The starting design was an antibody Fv set against the pyocin activator protein PrtN from an unclassified Bradyrhizobium.

Target sequence: MLTGDCMTMLDLRQHYSSGGKPASRSFIYALEAQGELPPSVLLGGKRVWSRHAVLERDAARFRKAEERAVSSGKAA

Starting design: VH: QVQLQQSGAELVRPGTSVKVSCKASGYSENSRGMQWIKQRPGQGLEWIGVIFPEFGVEDYNANFKGKATLTADKSSSIVYMQLSSLTSDDSAVYFCARMRFYGQDSRAYWGQGTTLTVSS VL: DVVMTQTPLSLPVSLGDQASISCSSSQSLESFGMIAFRHWYLQKPGQSPKLLIYKDSNLASGVPDRFSGSGSGTYFTLKISRVEAEDLGVYFCSQILGPRSTFGGGTKLEIK

In silico complex, binder last:
Amino acid sequence: MLTGDCMTMLDLRQHYSSGGKPASRSFIYALEAQGELPPSVLLGGKRVWSRHAVLERDAARFRKAEERAVSSGKAA
Amino acid sequence: QVQLQQSGAELVRPGTSVKVSCKASGYSENSRGMQWIKQRPGQGLEWIGVIFPEFGVEDYNANFKGKATLTADKSSSIVYMQLSSLTSDDSAVYFCARMRFYGQDSRAYWGQGTTLTVSS
Amino acid sequence: DVVMTQTPLSLPVSLGDQASISCSSSQSLESFGMIAFRHWYLQKPGQSPKLLIYKDSNLASGVPDRFSGSGSGTYFTLKISRVEAEDLGVYFCSQILGPRSTFGGGTKLEIK
Repeated sequence: MLTGDCMTMLDLRQHYSSGGKPASRSFIYALEAQGELPPSVLLGGKRVWSRHAVLERDAARFRKAEERAVSSGKAA
Repeated sequence: QVQLQQSGAELVRPGTSVKVSCKASGYSENSRGMQWIKQRPGQGLEWIGVIFPEFGVEDYNANFKGKATLTADKSSSIVYMQLSSLTSDDSAVYFCARMRFYGQDSRAYWGQGTTLTVSS
Repeated sequence: DVVMTQTPLSLPVSLGDQASISCSSSQSLESFGMIAFRHWYLQKPGQSPKLLIYKDSNLASGVPDRFSGSGSGTYFTLKISRVEAEDLGVYFCSQILGPRSTFGGGTKLEIK
């Protein structure tokens, strides 16, 4: 059982919390549809997402935002 | 090859209801949401809502809560939109759409549209 | 509630001209820590919209490279380097926040 390697729907909703509220289920499924989450898989009948793949996509989004801020700011 | 086929045009009287269907065929993308969009003649696009049939989840534009109801038959890959208490303001073309944004194979699939005419 | 303002409403051009269409949103979603995506569509008369550009600047499959997109903050832009006859029609920007979409009012690209 690879519980530390996987995230559930509850884990994802909490991970993308905003304003102290967990994200909705529709928000999570919309992110997956937009390619901003890895596809889910079924392990032992539970729908889960790879924690590594989730975090990798988060990091990619953050890098793009940082690149835009540096370009805009003219500081680089 | 993904196709979204919508039901045919409807001519209805005010105060009635109508149910528009959207059938997905071709490449299987059952985990994706199906969106519905309204376009009045000569006007822009207005988002109605989305349904994720695989997960039993819907979300609506506040302007369409109580007006539109999205349902699905998962076994047939058909999504439905019911519009209630029809008025002339509901006369429009209605599209179903499904978006796919994965790497280099990013596409949007739109149905052909269903024209609804509400005639007094 | 996010409002999308698209300009201009009508853009008369000659074939071969450069064209530029802009959208702005009423809120900067990056400043709220939210994840939002911005796209461009072309709709020809009697047809469904077709995706041109997704996530600010990525060309959709089969879209020629005379189209380009960019975005910064609340503002994003579609450019056509040389307008061809097949480019005429109505352009819509959109913004997607989670499951929700908002569309700009449209820009009609037409011959002078």

Residues are numbered sequentially along each chain, not by an antibody convention. All structures and changes in binding were computed predictions, and none was checked by experiment.

The Fv sat mainly on the target helix running from Arg25 to Gln34. Heavy-chain Phe52, Phe55 and Val57 gathered around the target's Tyr29, while heavy-chain Asp59 and light-chain Pro99 met its Ser26. Farther along, heavy-chain CDR3 and several light-chain residues held the target's Gln34 to Glu36. Each step tested one mutation on the working design, the best found up to that point.

## Step 1: Heavy-chain F52R

Heavy-chain Phe52, in CDR2, lay against the target's Ser26, Tyr29 and Ala30. With arginine in its place, predicted binding was greatly reduced. The complex could not be modelled reliably, perhaps because a flexible, charged side chain poorly replaces a flat ring on this uncharged patch.

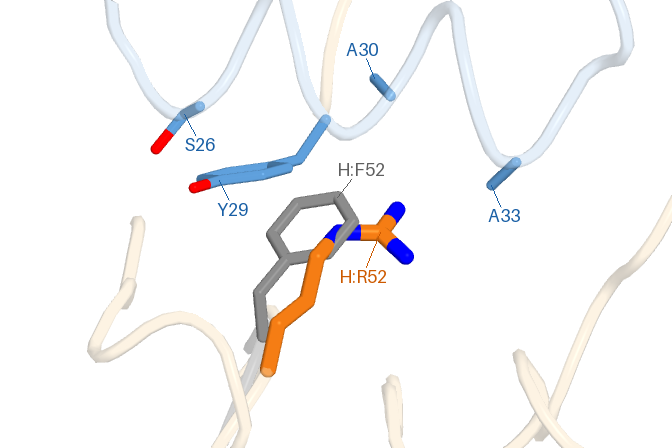
Heavy-chain F52R, with the old side chain gray, the new one orange, and target Ser26, Tyr29, Ala30 and Ala33 blue. Here and below, any dashes link polar atoms that lie close in one sampled model; a bond that most other predictions lack is treated as absent in the text.

## Step 2: Heavy-chain Y102L

Heavy-chain Tyr102, in CDR3, hydrogen-bonded to the target's Glu32 backbone and touched its Gly35. Leucine left predicted binding essentially unchanged and was not kept. It made no lasting contact, suggesting that the tyrosine's interactions had brought little net benefit.

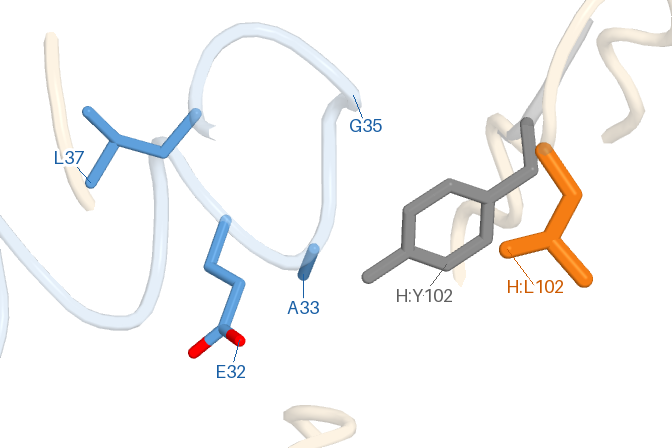
Heavy-chain Y102L beside target Glu32, Ala33, Gly35 and Leu37.

## Step 3: Heavy-chain Y102G

The same tyrosine, touching the target's Glu32 and Gly35, next became glycine. Predicted binding improved, and Y102G entered the working design. Glycine had no stable contact either, and light-chain Ile35 lost touch with the target's Tyr16, so contacts did not explain the gain. Possibly glycine let the loop relax in a way that tyrosine and leucine did not.

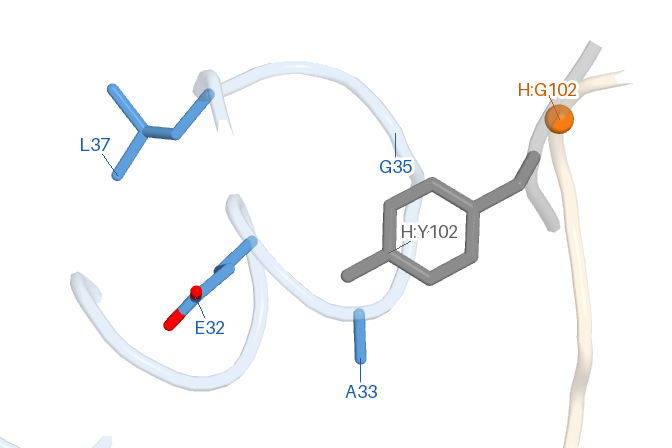
Heavy-chain Y102G beside target Glu32, Ala33, Gly35 and Leu37.

## Step 4: Light-chain F32E

Light-chain Phe32, in CDR1, had no consistent partner on the target. Its mutation to glutamate was expected to reduce affinity. Glutamate found no partner either, and light-chain Ile35 lost the contact it now had with the target's Phe27. The ring may have helped shape the loop.

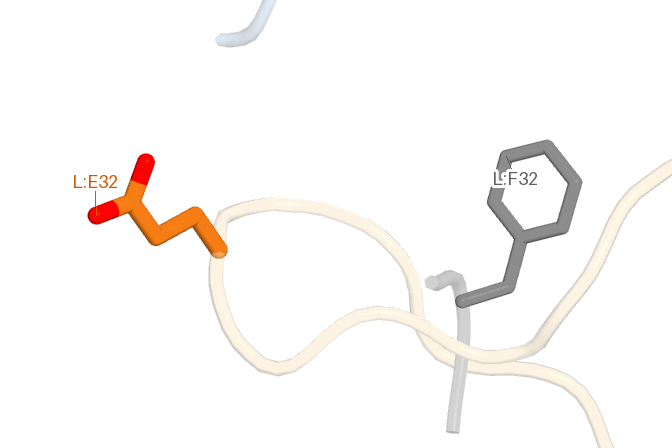
Light-chain F32E, with the old binder overlaid on the new pose and no target residue near enough to draw.

## Step 5: Light-chain I35Q

Glutamine replaced light-chain Ile35, a CDR1 residue resting on the target's Phe27 and Arg61. Predicted binding was reduced. The Fv shifted, and glutamine lay against the target's Arg68. Light-chain Phe32 and Met34 gained contacts, but light-chain Lys55 lost its bonds to the target's Gln34 and Glu36, and heavy-chain Phe101 also left Gln34. A polar amide probably could not anchor the loop as isoleucine had.

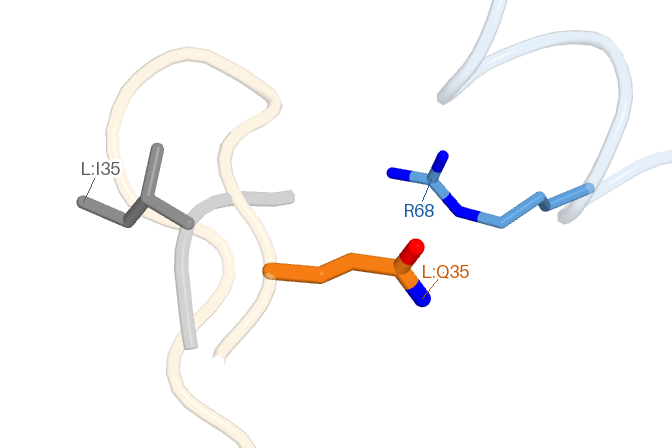
Light-chain I35Q near target Arg68, with the old binder overlaid on the new pose.

## Step 6: Heavy-chain F52Y

This mutation added a hydroxyl to heavy-chain Phe52, the ring covering the target's Ser26, Tyr29 and Ala30. It was expected to reduce affinity. Tyrosine kept the first two contacts but lost Ala30, suggesting that accommodating the hydroxyl cost some close fit.

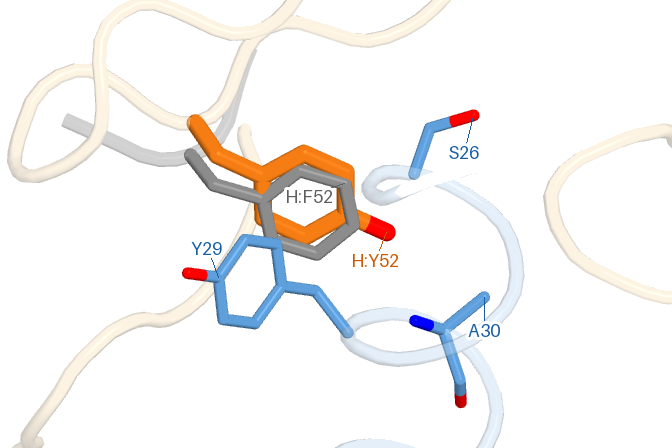
Heavy-chain F52Y against target Ser26, Tyr29 and Ala30.

## Step 7: Light-chain P99V

Light-chain Pro99, in CDR3, nestled against the target's Ser26, Phe27 and Ala30. Substituting valine sharply reduced predicted binding, and no dependable placement emerged. Valine is also small and nonpolar, so proline's ring shape and backbone constraint were probably what mattered.

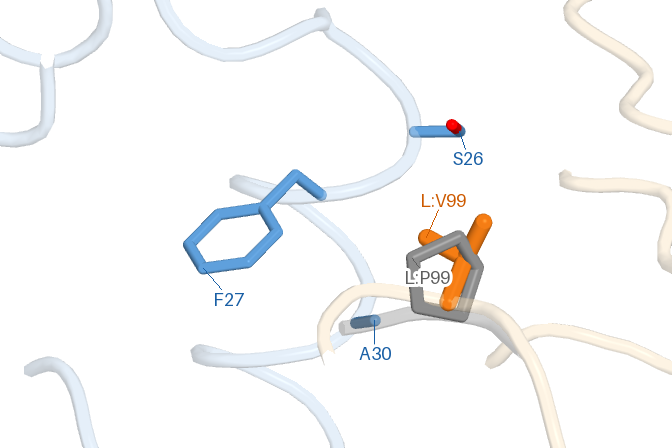
Light-chain P99V overlaid on the earlier pose, with target Ser26, Phe27 and Ala30.

## Step 8: Heavy-chain F55W

Heavy-chain Phe55, in CDR2, leaned on the target's Tyr29 and Arg47. When it became tryptophan, predicted binding was reduced. The arrangement was too uncertain to assign contacts, but the larger ring may have crowded the site.

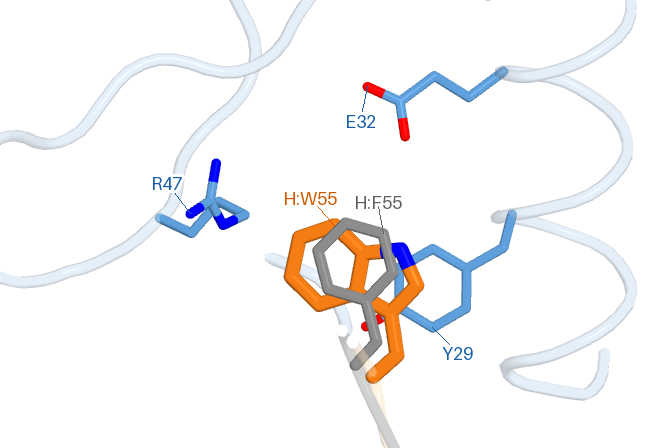
Heavy-chain F55W with target Tyr29, Glu32 and Arg47.

## Step 9: Light-chain P99L

Leucine was tried in place of light-chain Pro99, against the target's Ser26, Phe27 and Ala30. The mutation was expected to reduce affinity greatly. As with valine, the Fv found no convincing position, strengthening the inference that hydrophobic bulk could not replace proline's geometry.

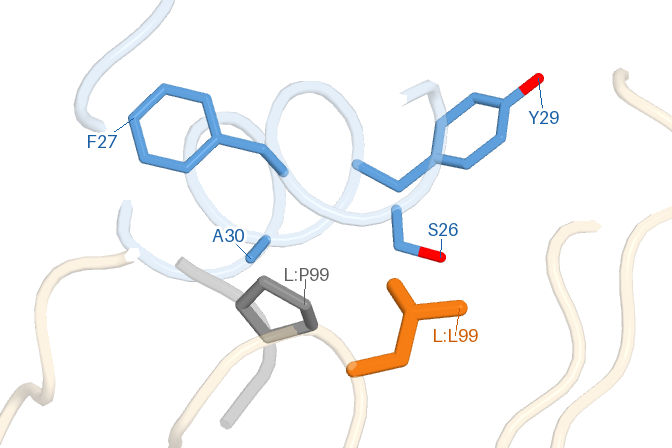
Light-chain P99L with target Ser26, Phe27, Tyr29 and Ala30.

## Step 10: Light-chain G98W

Light-chain Gly98, in CDR3, hydrogen-bonded through its backbone to the target's Gln34. Tryptophan here reduced predicted binding. The Fv sat in a different position, with the new ring on the target's Cys6, Val41, Val48, Trp49 and Ser50. The original arrangement likely had no room for it.

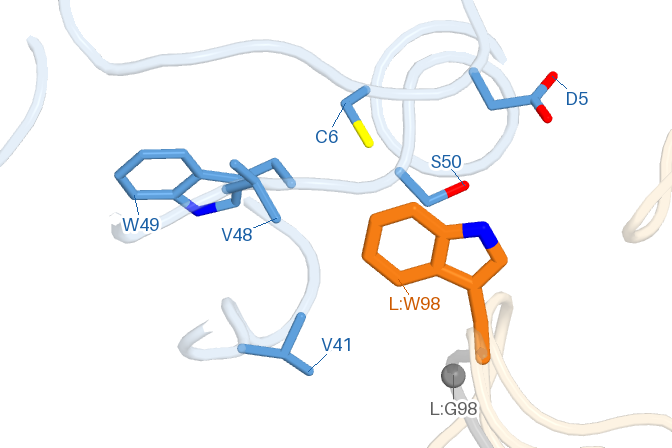
Light-chain G98W near target Cys6, Val41, Val48, Trp49 and Ser50, with the old binder overlaid on the new pose.

## Step 11: Light-chain F37Q

Light-chain Phe37, in CDR1, pressed on the target's Gln34 and Glu36. Changing it to glutamine was expected to reduce affinity. The amide hydrogen-bonded to Glu36, and light-chain Met34 reached the target's Tyr16 and Leu31. However, heavy-chain Phe101 and light-chain Lys55 let go of the target's Gln34, and light-chain Ile35 left its Phe27. The new contacts apparently did not repay those losses.

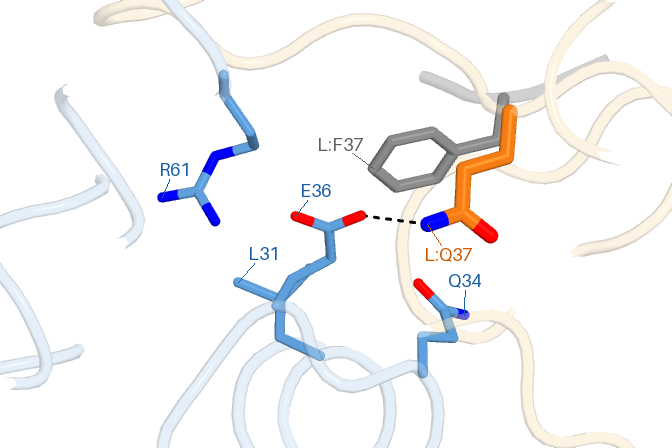
Light-chain F37Q among target Leu31, Gln34, Glu36 and Arg61.

## Step 12: Light-chain G98F

Phenylalanine replaced light-chain Gly98, whose backbone bonded to the target's Gln34. Predicted binding was reduced, and the model gave no trustworthy arrangement. Together with tryptophan, this suggested that the turn needed glycine's small size or backbone freedom.

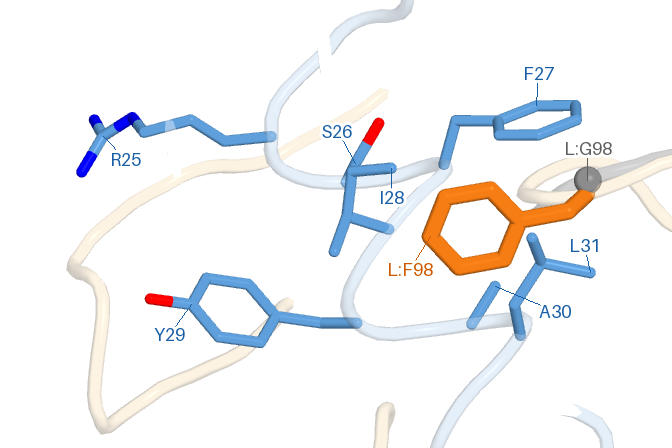
Light-chain G98F overlaid on the earlier pose, with target Arg25 through Leu31.

## Step 13: Light-chain E30H

Light-chain Glu30, in CDR1, only grazed the target's Arg68. Histidine there was expected to reduce affinity. The Fv moved, bringing the histidine and light-chain Met34 onto the target's Phe27, which light-chain Ile35 vacated. The loop also gained contacts with the target's Tyr16 and Leu31, but the rearranged fit was presumably poorer.

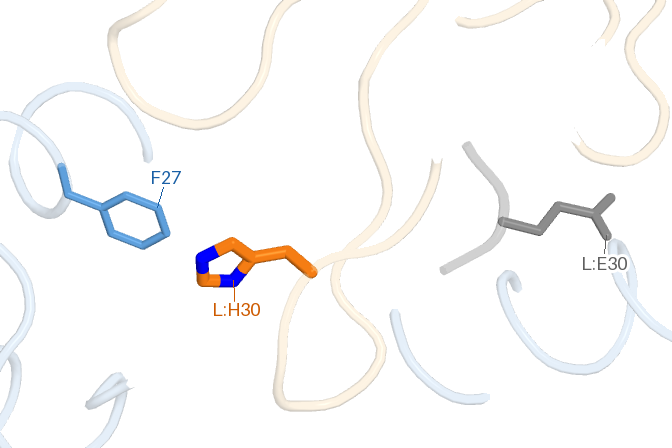
Light-chain E30H near target Phe27, with the old binder overlaid on the new pose.

## Step 14: Heavy-chain F52H

Histidine took the place of heavy-chain Phe52 over the target's Ser26, Tyr29 and Ala30. Predicted binding was strongly reduced, with no well-defined complex. Histidine, arginine and tyrosine are all more polar than phenylalanine, so the patch seemed to prefer a wholly nonpolar ring.

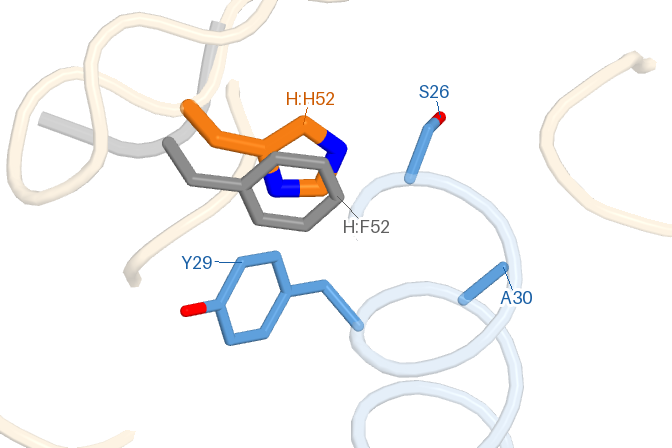
Heavy-chain F52H with target Ser26, Tyr29 and Ala30.

## Step 15: Heavy-chain S31P

Heavy-chain Ser31, in CDR1, made no persistent contact with the target. Proline was expected to enhance affinity, and S31P joined Y102G in the working design. It formed no stable contact either, leaving the gain without a direct explanation. It may have stiffened the loop in a useful shape.

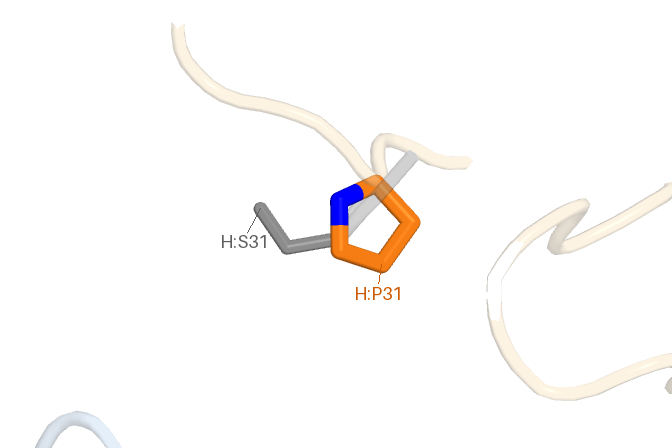
Heavy-chain S31P, with no target residue near enough to draw.

## Step 16: Light-chain I35L

In the updated working design, light-chain Ile35 touched the target's Tyr16, Phe27, Leu31 and Arg61. Its isomer leucine reduced predicted binding. Leucine kept Phe27 and Leu31 but missed Tyr16 and Arg61. Read alongside the glutamine result, this implied that shape mattered here as well as hydrophobicity.

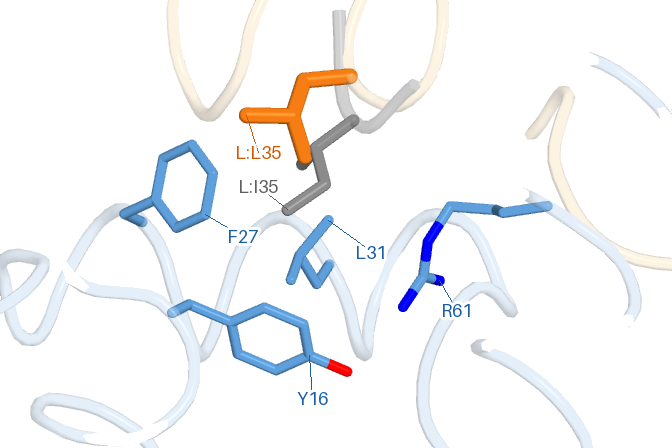
Light-chain I35L among target Tyr16, Phe27, Leu31 and Arg61.

## Step 17: Light-chain D56E

Light-chain Asp56, in CDR2, lay against the target's Arg68 and formed a salt bridge with it. Predicted binding was about the same with glutamate, so aspartate stayed. The longer acid kept both interactions, probably because the flexible arginine could accommodate either length.

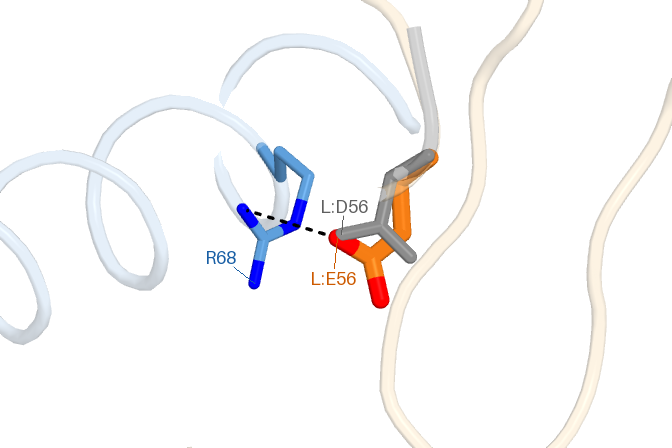
Light-chain D56E beside target Arg68.

## Step 18: Heavy-chain F55V

Valine replaced heavy-chain Phe55, which still touched the target's Tyr29 and Arg47. Predicted binding improved, and the mutation was kept. Valine retained only Tyr29, while heavy-chain Pro31 now reached both target residues. A smaller side chain may have let the neighbouring loop approach. That would fit the tryptophan result, although tryptophan was tested before Pro31 was present.

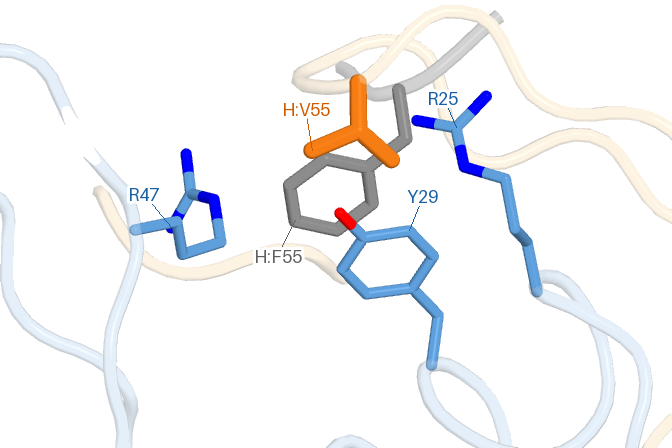
Heavy-chain F55V with target Arg25, Tyr29 and Arg47.

## The resulting design and the target's preferences

The best design overall carried heavy-chain S31P+F55V+Y102G and the original light chain. Its predicted binding was greatly improved over the start, and its interface was modelled with moderate confidence.

Final design: VH: QVQLQQSGAELVRPGTSVKVSCKASGYSENPRGMQWIKQRPGQGLEWIGVIFPEVGVEDYNANFKGKATLTADKSSSIVYMQLSSLTSDDSAVYFCARMRFGGQDSRAYWGQGTTLTVSS VL: DVVMTQTPLSLPVSLGDQASISCSSSQSLESFGMIAFRHWYLQKPGQSPKLLIYKDSNLASGVPDRFSGSGSGTYFTLKISRVEAEDLGVYFCSQILGPRSTFGGGTKLEIK

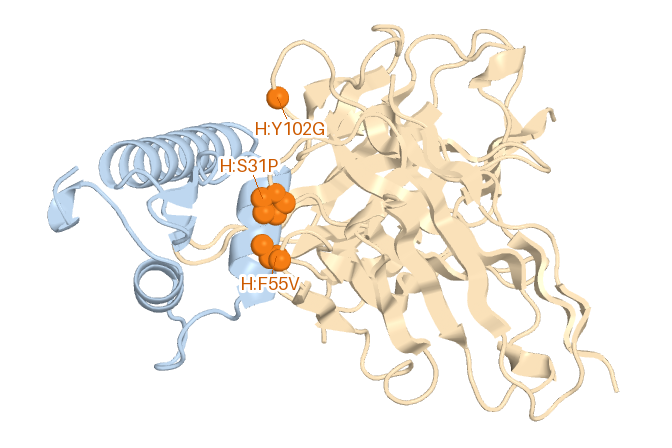
The final complex, with the target pale blue, the binder pale orange and the side chains changed by heavy-chain S31P+F55V+Y102G as orange spheres.

The predictions favored close nonpolar packing on the target's helix face at Ser26, Phe27, Tyr29 and Ala30, supplied by a plain phenyl ring at heavy-chain 52 and proline at light-chain 99. They favored isoleucine at light-chain 35 for the patch around the target's Leu31, and glycine at light-chain 98 and phenylalanine at light-chain 37 near its Gln34 and Glu36. Either acid at light-chain 56 suited the target's Arg68. Heavy-chain Val57, Asp59 and Phe101 and light-chain Lys55 also lined the interface, but were never varied.

Around that core, the predictions favored compact heavy-chain residues: proline at 31, valine at 55 and glycine at 102. They argued against polar replacements for the nonpolar anchors, bulkier rings at heavy-chain 55 or light-chain 98, loss of light-chain Pro99, and mutations that rearranged the contacts of light-chain CDR1, even when new ones appeared.